# Designing a nanobody against a bacterial cytochrome c domain-containing protein

The target is a bacterial cytochrome c domain-containing protein, or possibly one domain of it: MSGIQWPRVKQILDGAMERWKTEHGRDAKMRGAHEGRISWNTKEDLATSSPYDKVLIDPDKVGNGRSAETNLIRILRGPIGGYRRMPSGGPYLTREEIEEIATWIDAGMPD

Our starting binder is this nanobody: DVQLQASGGGSVQAGGSLRLSCVASQNRFIKVIAGWYRQVPGSQRERVALIGGLGGKDAGSVEGRFTISRDNAKNSIYLQMNNLKPEDSAVYYCRALAKNDYWGQGTQVTVSS

A model of the two together, with the target as the first chain:
């Protein structure tokens, strides 16, 4: 299987927001996308996101098998402290989708 | 290309304070993850503090004695180091992670007992 690259990761995240919008009947941008300042129009937007005073993708956890320790992977898998699992209220990413993103981070976040 | 210039190191007695500065050659600290790292010869480089692109800070401050900050107007990050101990002696490197991973040349901090 080809290595996972940024366009696939963006597709996964965009798809999750579209599923959320369909399920809740409203624009995710009003609650999820802007709350906590998460953005992924580009790879750099995602990589520099720091919602709720937390670095989303710790740069020292990239390319070294430690993607599961990033706040991004953690919040996609479950709540962190007082912050609800993303996307809030579900539907959530599948295990396979999360593993694709984790693999991408472990590969150094290739374009 | 971006160059990072670290400064502010020096010799200080235990219990003292130092403020490290790191300036980028262009507006490269706006919206980037940045941090301070340190290394003693023969050891792995250790993260001291990290600051997110939107101002979020991560755990990594040494026992609450070190504070990272950013001044976008001066295109700089800082490390305020208080209550310094001999084990804080190291070369301190600044880092900016934008499209590429940039490192400063380092500044030596020496803490004598």
């Amino acid at each position: 299987m080809s290595g996972i690259q940024w366009p696939r990761v963006k597709q996964i995240l965009d798809g999750a927001m579209e599923r959320w919008k369909t399920e809740h009947g409203r624009d995710a941008k009003m609650r999820g996308a802007h709350e906590g300042r998460i953005s992924w129009n580009t790879k750099e937007d995602l990589a520099t996101s720091s919602p709720y005073d937390k670095v989303l993708i710790d740069p020292d956890k990239v390319g070294n098998g430690r993607s599961a320790e990033t706040n991004l992977i953690r919040i996609l898998r479950g709540p962190i402290g007082g912050y609800r699992r993303m996307p809030s209220g579900g539907p959530y990413l599948t295990r396979e989708e999360i593993e694709e993103i984790a693999t991408w981070i472990d590969a150094g976040m290739p374009d | 290309d971006v160059q990072l210039q670290a400064s502010g190191g020096g010799s200080v007695q235990a219990g003292g304070s130092l403020r490290l500065s790191c300036v980028a050659s262009q507006n490269r600290f706006i919206k980037v993850i940045a941090g301070w790292y340190r290394q003693v010869p023969g050891s792995q480089r250790e993260r001291v503090a990290l600051i997110g692109g939107l101002g979020g800070k991560d755990a990594g401050s040494v026992e609450g004695r070190f504070t990272i900050s950013r001044d976008n107007a001066k295109n700089s990050i800082y490390l305020q180091m208080n209550n310094l101990k001999p084990e804080d002696s190291a070369v301190y490197y600044c880092r900016a992670l934008a499209k590429n991973d940039y490192w400063g040349q380092g500044t030596q901090v020496t803490v004598s007992s």

The site we will look at has a helical part, with target Lys43, Glu44, Ala47 and Thr48. Loops supply the rest: Arg37, the stretch from Ser49 to Asp53, Val55, Ile57 through Asp60, Val62 and Met109. Residues are numbered sequentially along each chain, with no antibody scheme.

Every structure and binding effect described here is computed, not measured. Each design is compared with the running best, initially the starting nanobody, which has no reliable placement on the target.

1. We begin with L50M/G56R, in CDR2. With the starting pose uncertain, we cannot say what Leu50 or Gly56 touches. The pair is predicted to weaken binding, and we keep the starting sequence. Neither the flexible methionine nor the charged arginine finds a dependable partner, so contacts offer no explanation.

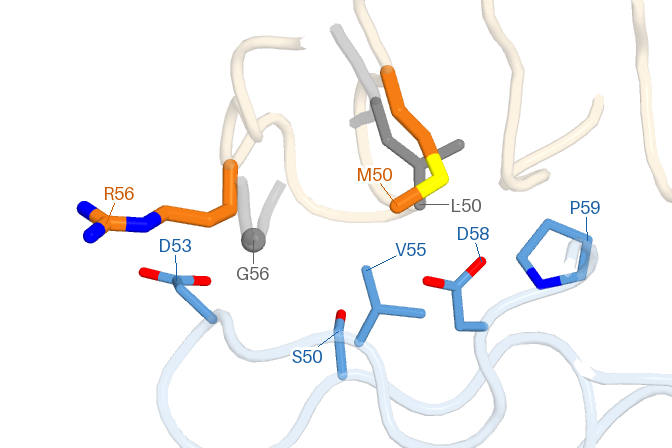
L50M/G56R is shown with target Ser50, Asp53, Val55, Asp58 and Pro59, with old side chains gray, new ones orange and target residues blue. In every panel, a dashed line is a polar contact in that particular model; the description keeps to bonds found in a majority of the models.

2. V32N/L54E makes two hydrophobic residues polar, in CDR1 and CDR2 respectively; neither has a known partner beforehand. Predicted binding is essentially unchanged, and the pair is set aside. Asn32 now grazes target Thr48, and the backbone of Glu54 hydrogen-bonds to target Ser50, but these contacts bring no evident net benefit.

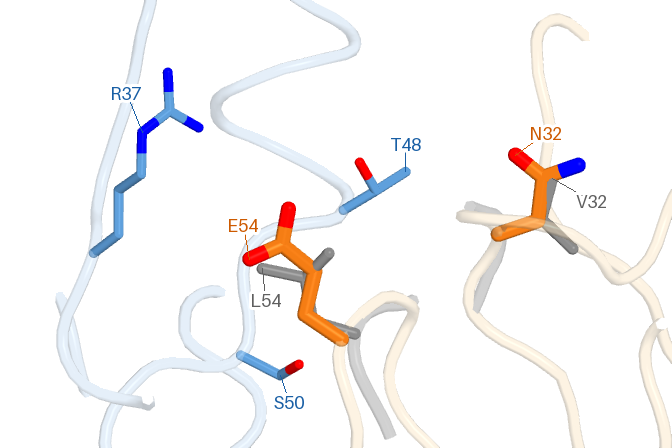
V32N/L54E is shown with target Arg37, Thr48 and Ser50.

3. A98D puts a negative charge in CDR3, where Ala98 has no assignable contact. The design is about level by the score and is not kept. The binder remains unplaced, so we learn little about the aspartate's surroundings.

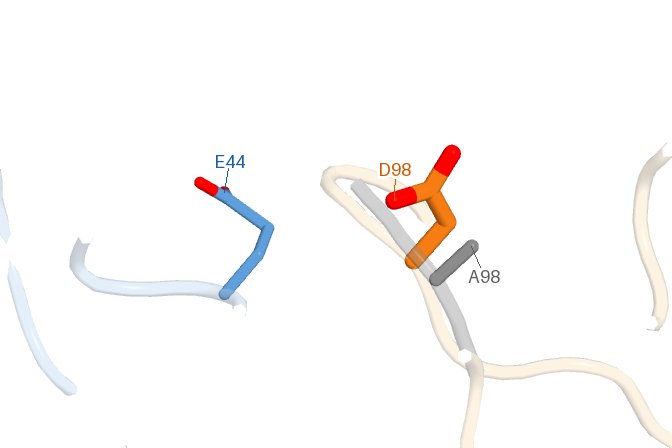
A98D is shown with target Glu44.

4. G52E adds an acidic side chain at a CDR2 glycine whose partners are unknown. Affinity is expected to stay about the same, and the running best stands. No clear pose emerges; the glutamate seems tolerated without being useful.

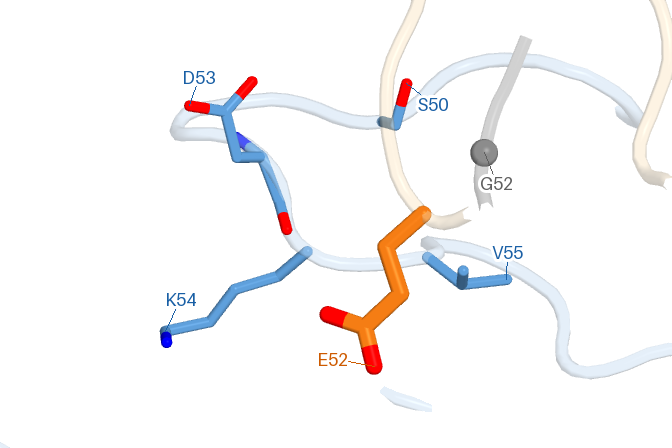
G52E appears with target Ser50, Asp53, Lys54 and Val55.

5. I33V/L50V trims a carbon each from Ile33 in CDR1 and Leu50 in CDR2, neither with defined contacts. Predicted binding is reduced. The pose is still uncertain, so lost hydrophobic surface is only a possible reason, and either replacement could be responsible.

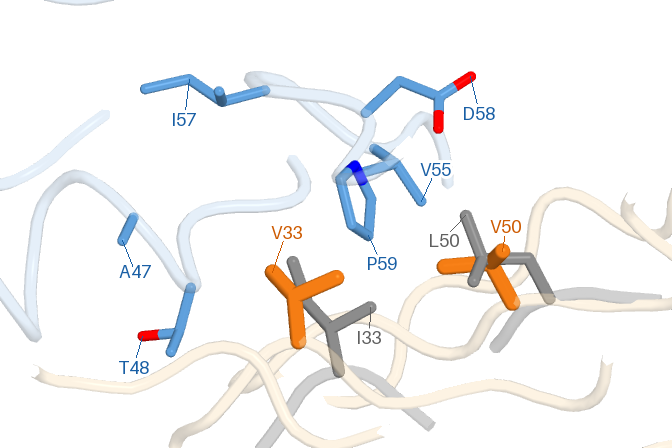
I33V/L50V appears with target Ala47, Thr48, Val55, Ile57, Asp58 and Pro59.

6. G52D/R95T adds an acid in CDR2 and removes a positive charge from CDR3, at positions with no established partners. This design is inferior by the score and has no trustworthy pose. Since glutamate at position 52 is tolerated, we might suspect the loss of Arg95, although aspartate need not behave identically.

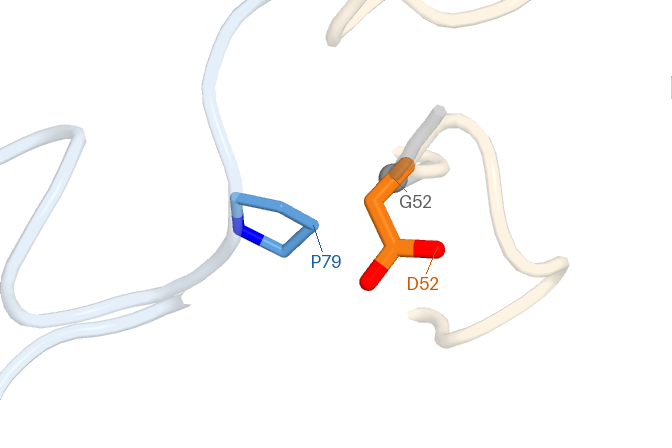
G52D is drawn with target Pro79, with the old binder laid onto the new pose.

7. L54T/R95P brings threonine into CDR2 and proline into CDR3, again with the old contacts unknown. It is expected to reduce affinity. We have no dependable new contacts to inspect, but proline both removes the arginine's charge and restricts the backbone, and either could matter.

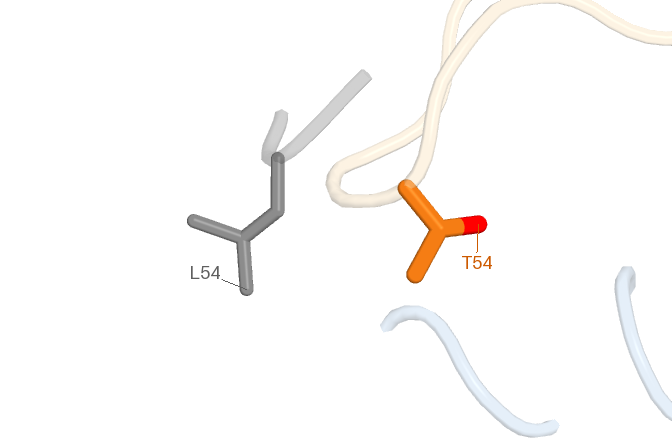
L54T is drawn with the old binder laid onto the new pose and no target residue close enough to show.

8. L50W/D58E enlarges the binder's Leu50 and Asp58, two CDR2 residues without assigned partners. Predicted binding is reduced, and the placement stays unresolved. Methionine, valine and tryptophan at position 50 have now all appeared in inferior designs, which suggests a preference for leucine, though none is tested alone.

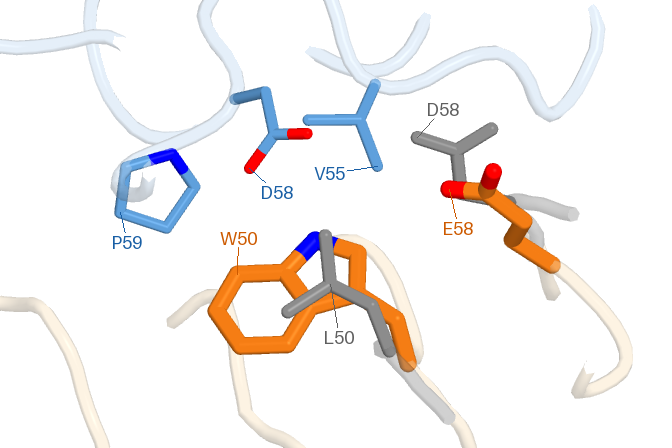
L50W/D58E is shown with target Val55, Asp58 and Pro59.

9. G56S/R95H puts a small polar residue in CDR2 and a mostly neutral ring in CDR3; what the originals touch is undetermined. The pair is predicted to weaken binding. No convincing pose results, and because both positions figure in earlier losses, we cannot separate their effects.

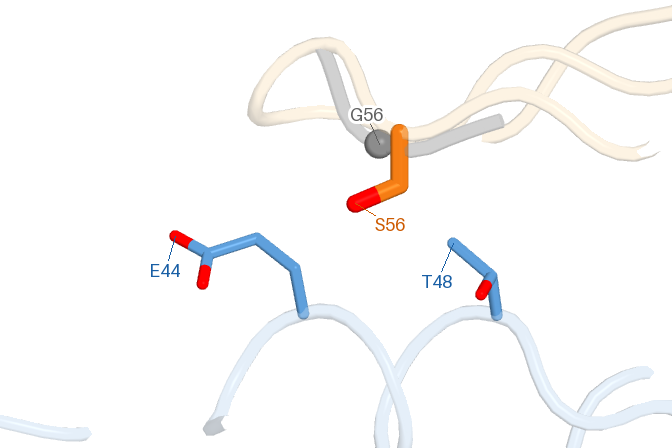
G56S is drawn with target Glu44 and Thr48, with the old binder superimposed on the new pose.

10. G56L changes only that CDR2 glycine, which has no known contact. The design is inferior by the score, with its pose unsettled. Here we can assign the loss to one position. Arginine, serine and leucine all accompany losses, so the loop may need glycine's small size or backbone freedom.

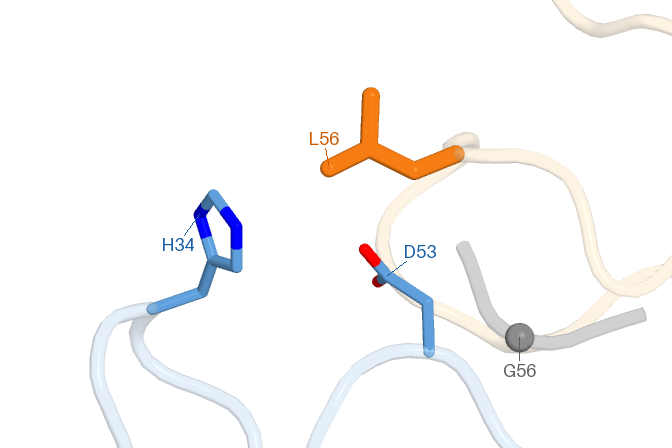
G56L is drawn with target His34 and Asp53, with the old binder laid onto the new pose.

11. R95K/L97I makes two conservative replacements at CDR3 positions whose contacts are undefined. It is expected to reduce affinity, and again gives no reliable placement. Lysine keeps the positive charge, so arginine's particular geometry may matter, although the branching of Ile97 could also be the cause.

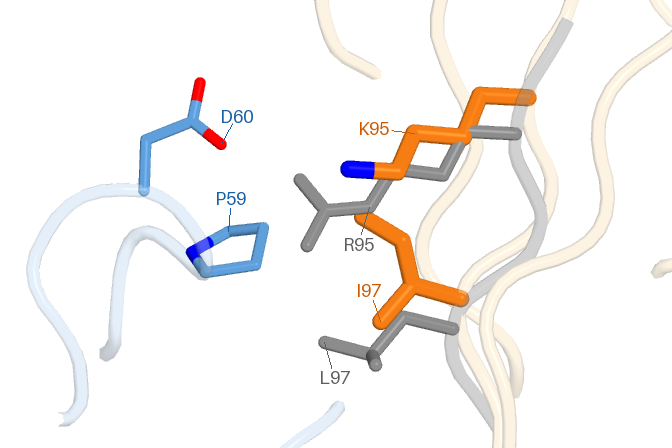
R95K/L97I appears with target Pro59 and Asp60.

12. K57V exchanges a CDR2 lysine, with no identified partner, for a short hydrophobic residue. Predicted binding is about unchanged, and valine is not adopted. The pose remains doubtful, but this lysine's charge appears to matter little here.

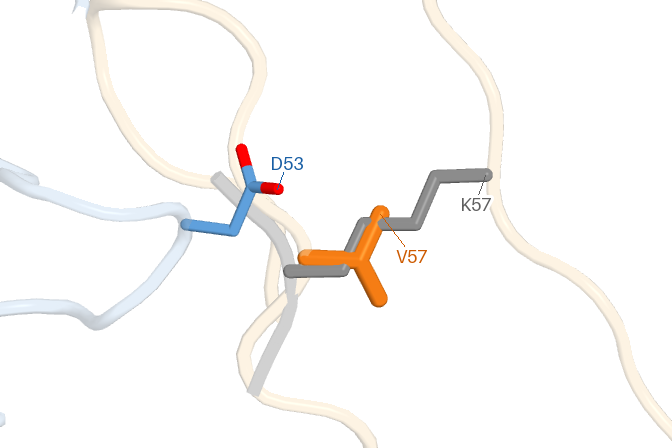
K57V appears with target Asp53.

13. D58W puts a large aromatic ring in place of the binder's Asp58 in CDR2, whose contacts are unknown. It is predicted to weaken binding, so the starting nanobody remains the running best. No firm contacts explain this. Together with the design containing D58E, it hints that a short side chain suits this position.

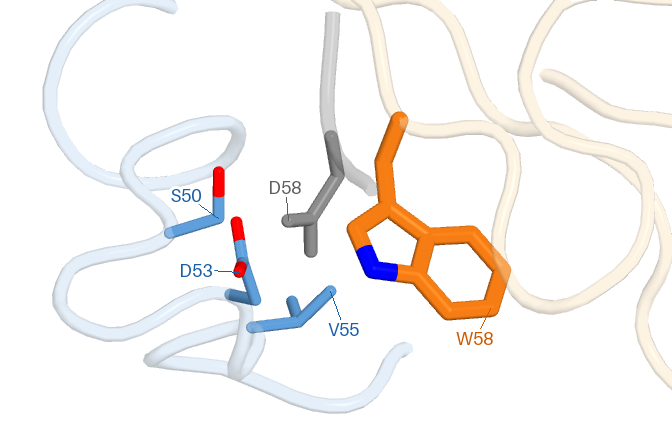
D58W is drawn with target Ser50, Asp53 and Val55, with the old binder superimposed on the new pose.

14. L54S/L97F replaces two leucines without established contacts, one in CDR2 and one in CDR3. The pair is expected to enhance affinity and becomes the running best. Ser54 makes a main-chain hydrogen bond with the backbone of target Thr48. It also rests against target Ser50 and hydrogen-bonds to it through its own backbone. Phe97 lies against target Pro59.

Aromatic faces pair well with proline rings, and a small polar residue may suit a close approach to the target's backbone. Glu54 in design 2 also bonds to target Serine 50 without a net gain, so that bond alone is unlikely to be the explanation. Neither replacement is isolated, and both are carried forward.

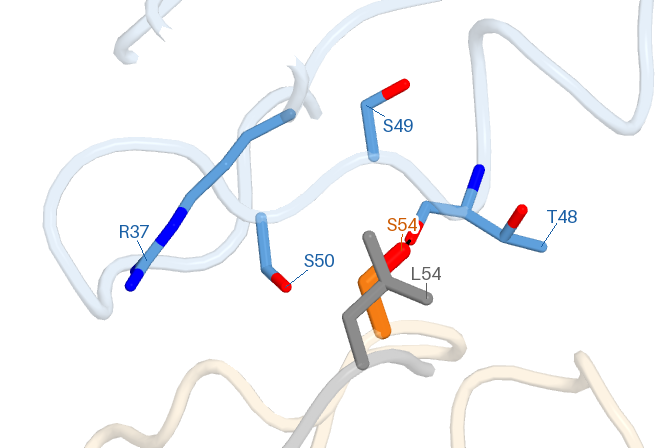
L54S is shown with target Arg37, Thr48, Ser49 and Ser50.

15. G55Q/K99A adds an amide side chain in CDR2 and shortens a lysine in CDR3. Neither Gly55 nor Lys99 touches the target consistently in the running best. Predicted binding is improved, and we keep both replacements. Gln55 has no persistent partner here either, while Ala99 just brushes target Lys43 and Glu44.

Notice that the binder also shifts. Its Ile33 now packs against target Val55, Arg95 against target Pro59, and Phe97 against target Met109. In exchange, Gly53 loses a backbone hydrogen bond with target Thr48, and Ser54 loses its bond and packing with target Ser50. Removing a long, positive side chain near target Lys43 may permit a better hydrophobic fit, but replacing the glycine could also reshape CDR2.

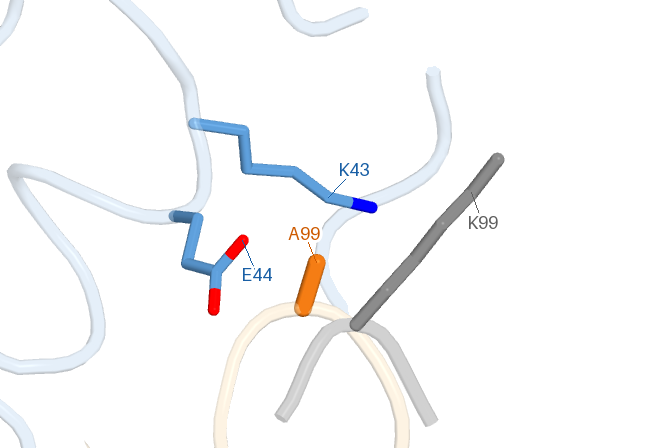
K99A is drawn with target Lys43 and Glu44, with the old binder laid onto the new pose.

16. A98D returns, now in a CDR3 where Ala98 sits against target Glu44. The design is superior by the score and becomes the running best. Asp98 still packs against Glu44, neighbouring Ala99 settles onto target Lys43, and Phe97 loses its contact with target Met109.

Two acids side by side are not an obvious gain, so the contacts do not fully explain this result. A small loop adjustment or longer-range attraction to target Lys43 might contribute. The same replacement is neutral in design 3, which suggests that its value depends on the pose reached through the intervening replacements.

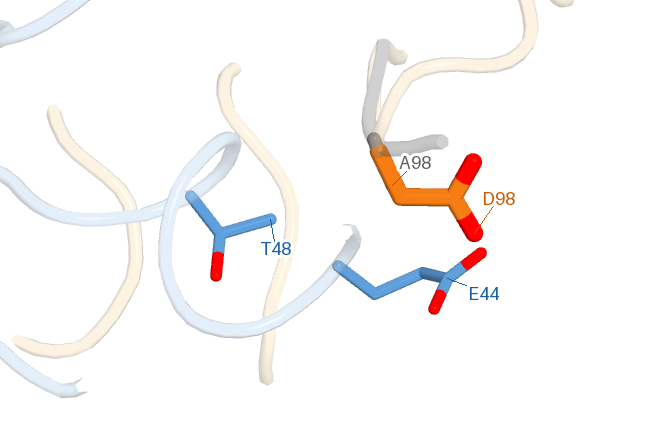
A98D is shown with target Glu44 and Thr48.

The overall best is design 16, which carries L54S/G55Q/L97F/A98D/K99A: DVQLQASGGGSVQAGGSLRLSCVASQNRFIKVIAGWYRQVPGSQRERVALIGGSQGKDAGSVEGRFTISRDNAKNSIYLQMNNLKPEDSAVYYCRAFDANDYWGQGTQVTVSS

Its predicted binding is greatly improved over the start, and its interface is modelled with confidence.

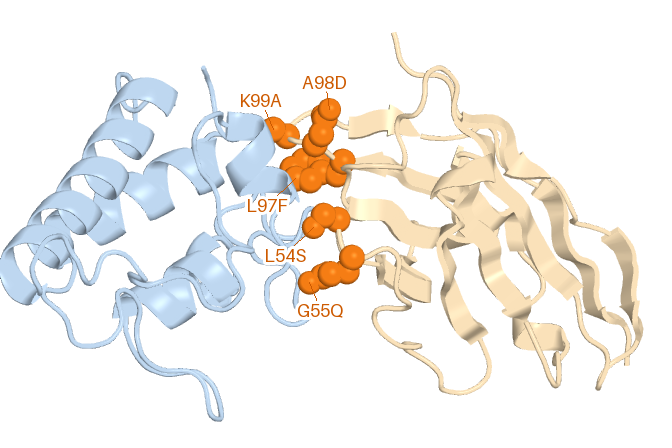
The whole final complex is shown with the target pale blue, the binder pale orange and the side chains that differ from the start as orange spheres.

So what does this target want from a binder? The predictions favor a hydrophobic centre over target Val55 and Pro59. The binder's Ile33 and Leu50 cover both, Ile33 also reaches target Thr48, and Phe97 supplies an aromatic ring against the proline.

Beside that centre, they favor arginines facing the target's acidic loop. Framework Arg47 forms salt bridges with target Asp58 and Asp60. Arg95 pairs with Asp60 while lying against Pro59, and framework Tyr37 both packs against Asp60 and hydrogen-bonds to it.

At the edges, they favor small or polar residues. In CDR2, the Gly53 backbone bonds to target Ser50. In the final model Gln55 also bonds to that serine, at its side chain and backbone, and rests against target Arg37. Serine is retained at position 54, though its earlier contacts do not persist. In CDR3, short Asp98 and Ala99 fit against the target helix at Glu44 and Lys43.

The predictions argue against leucine at binder position 56 and tryptophan at binder position 58, each unfavorable alone in the starting nanobody. More tentatively, because the evidence comes from pairs in uncertain poses, they argue against shortening Ile33, replacing Leu50, or giving up Arg95, even for lysine.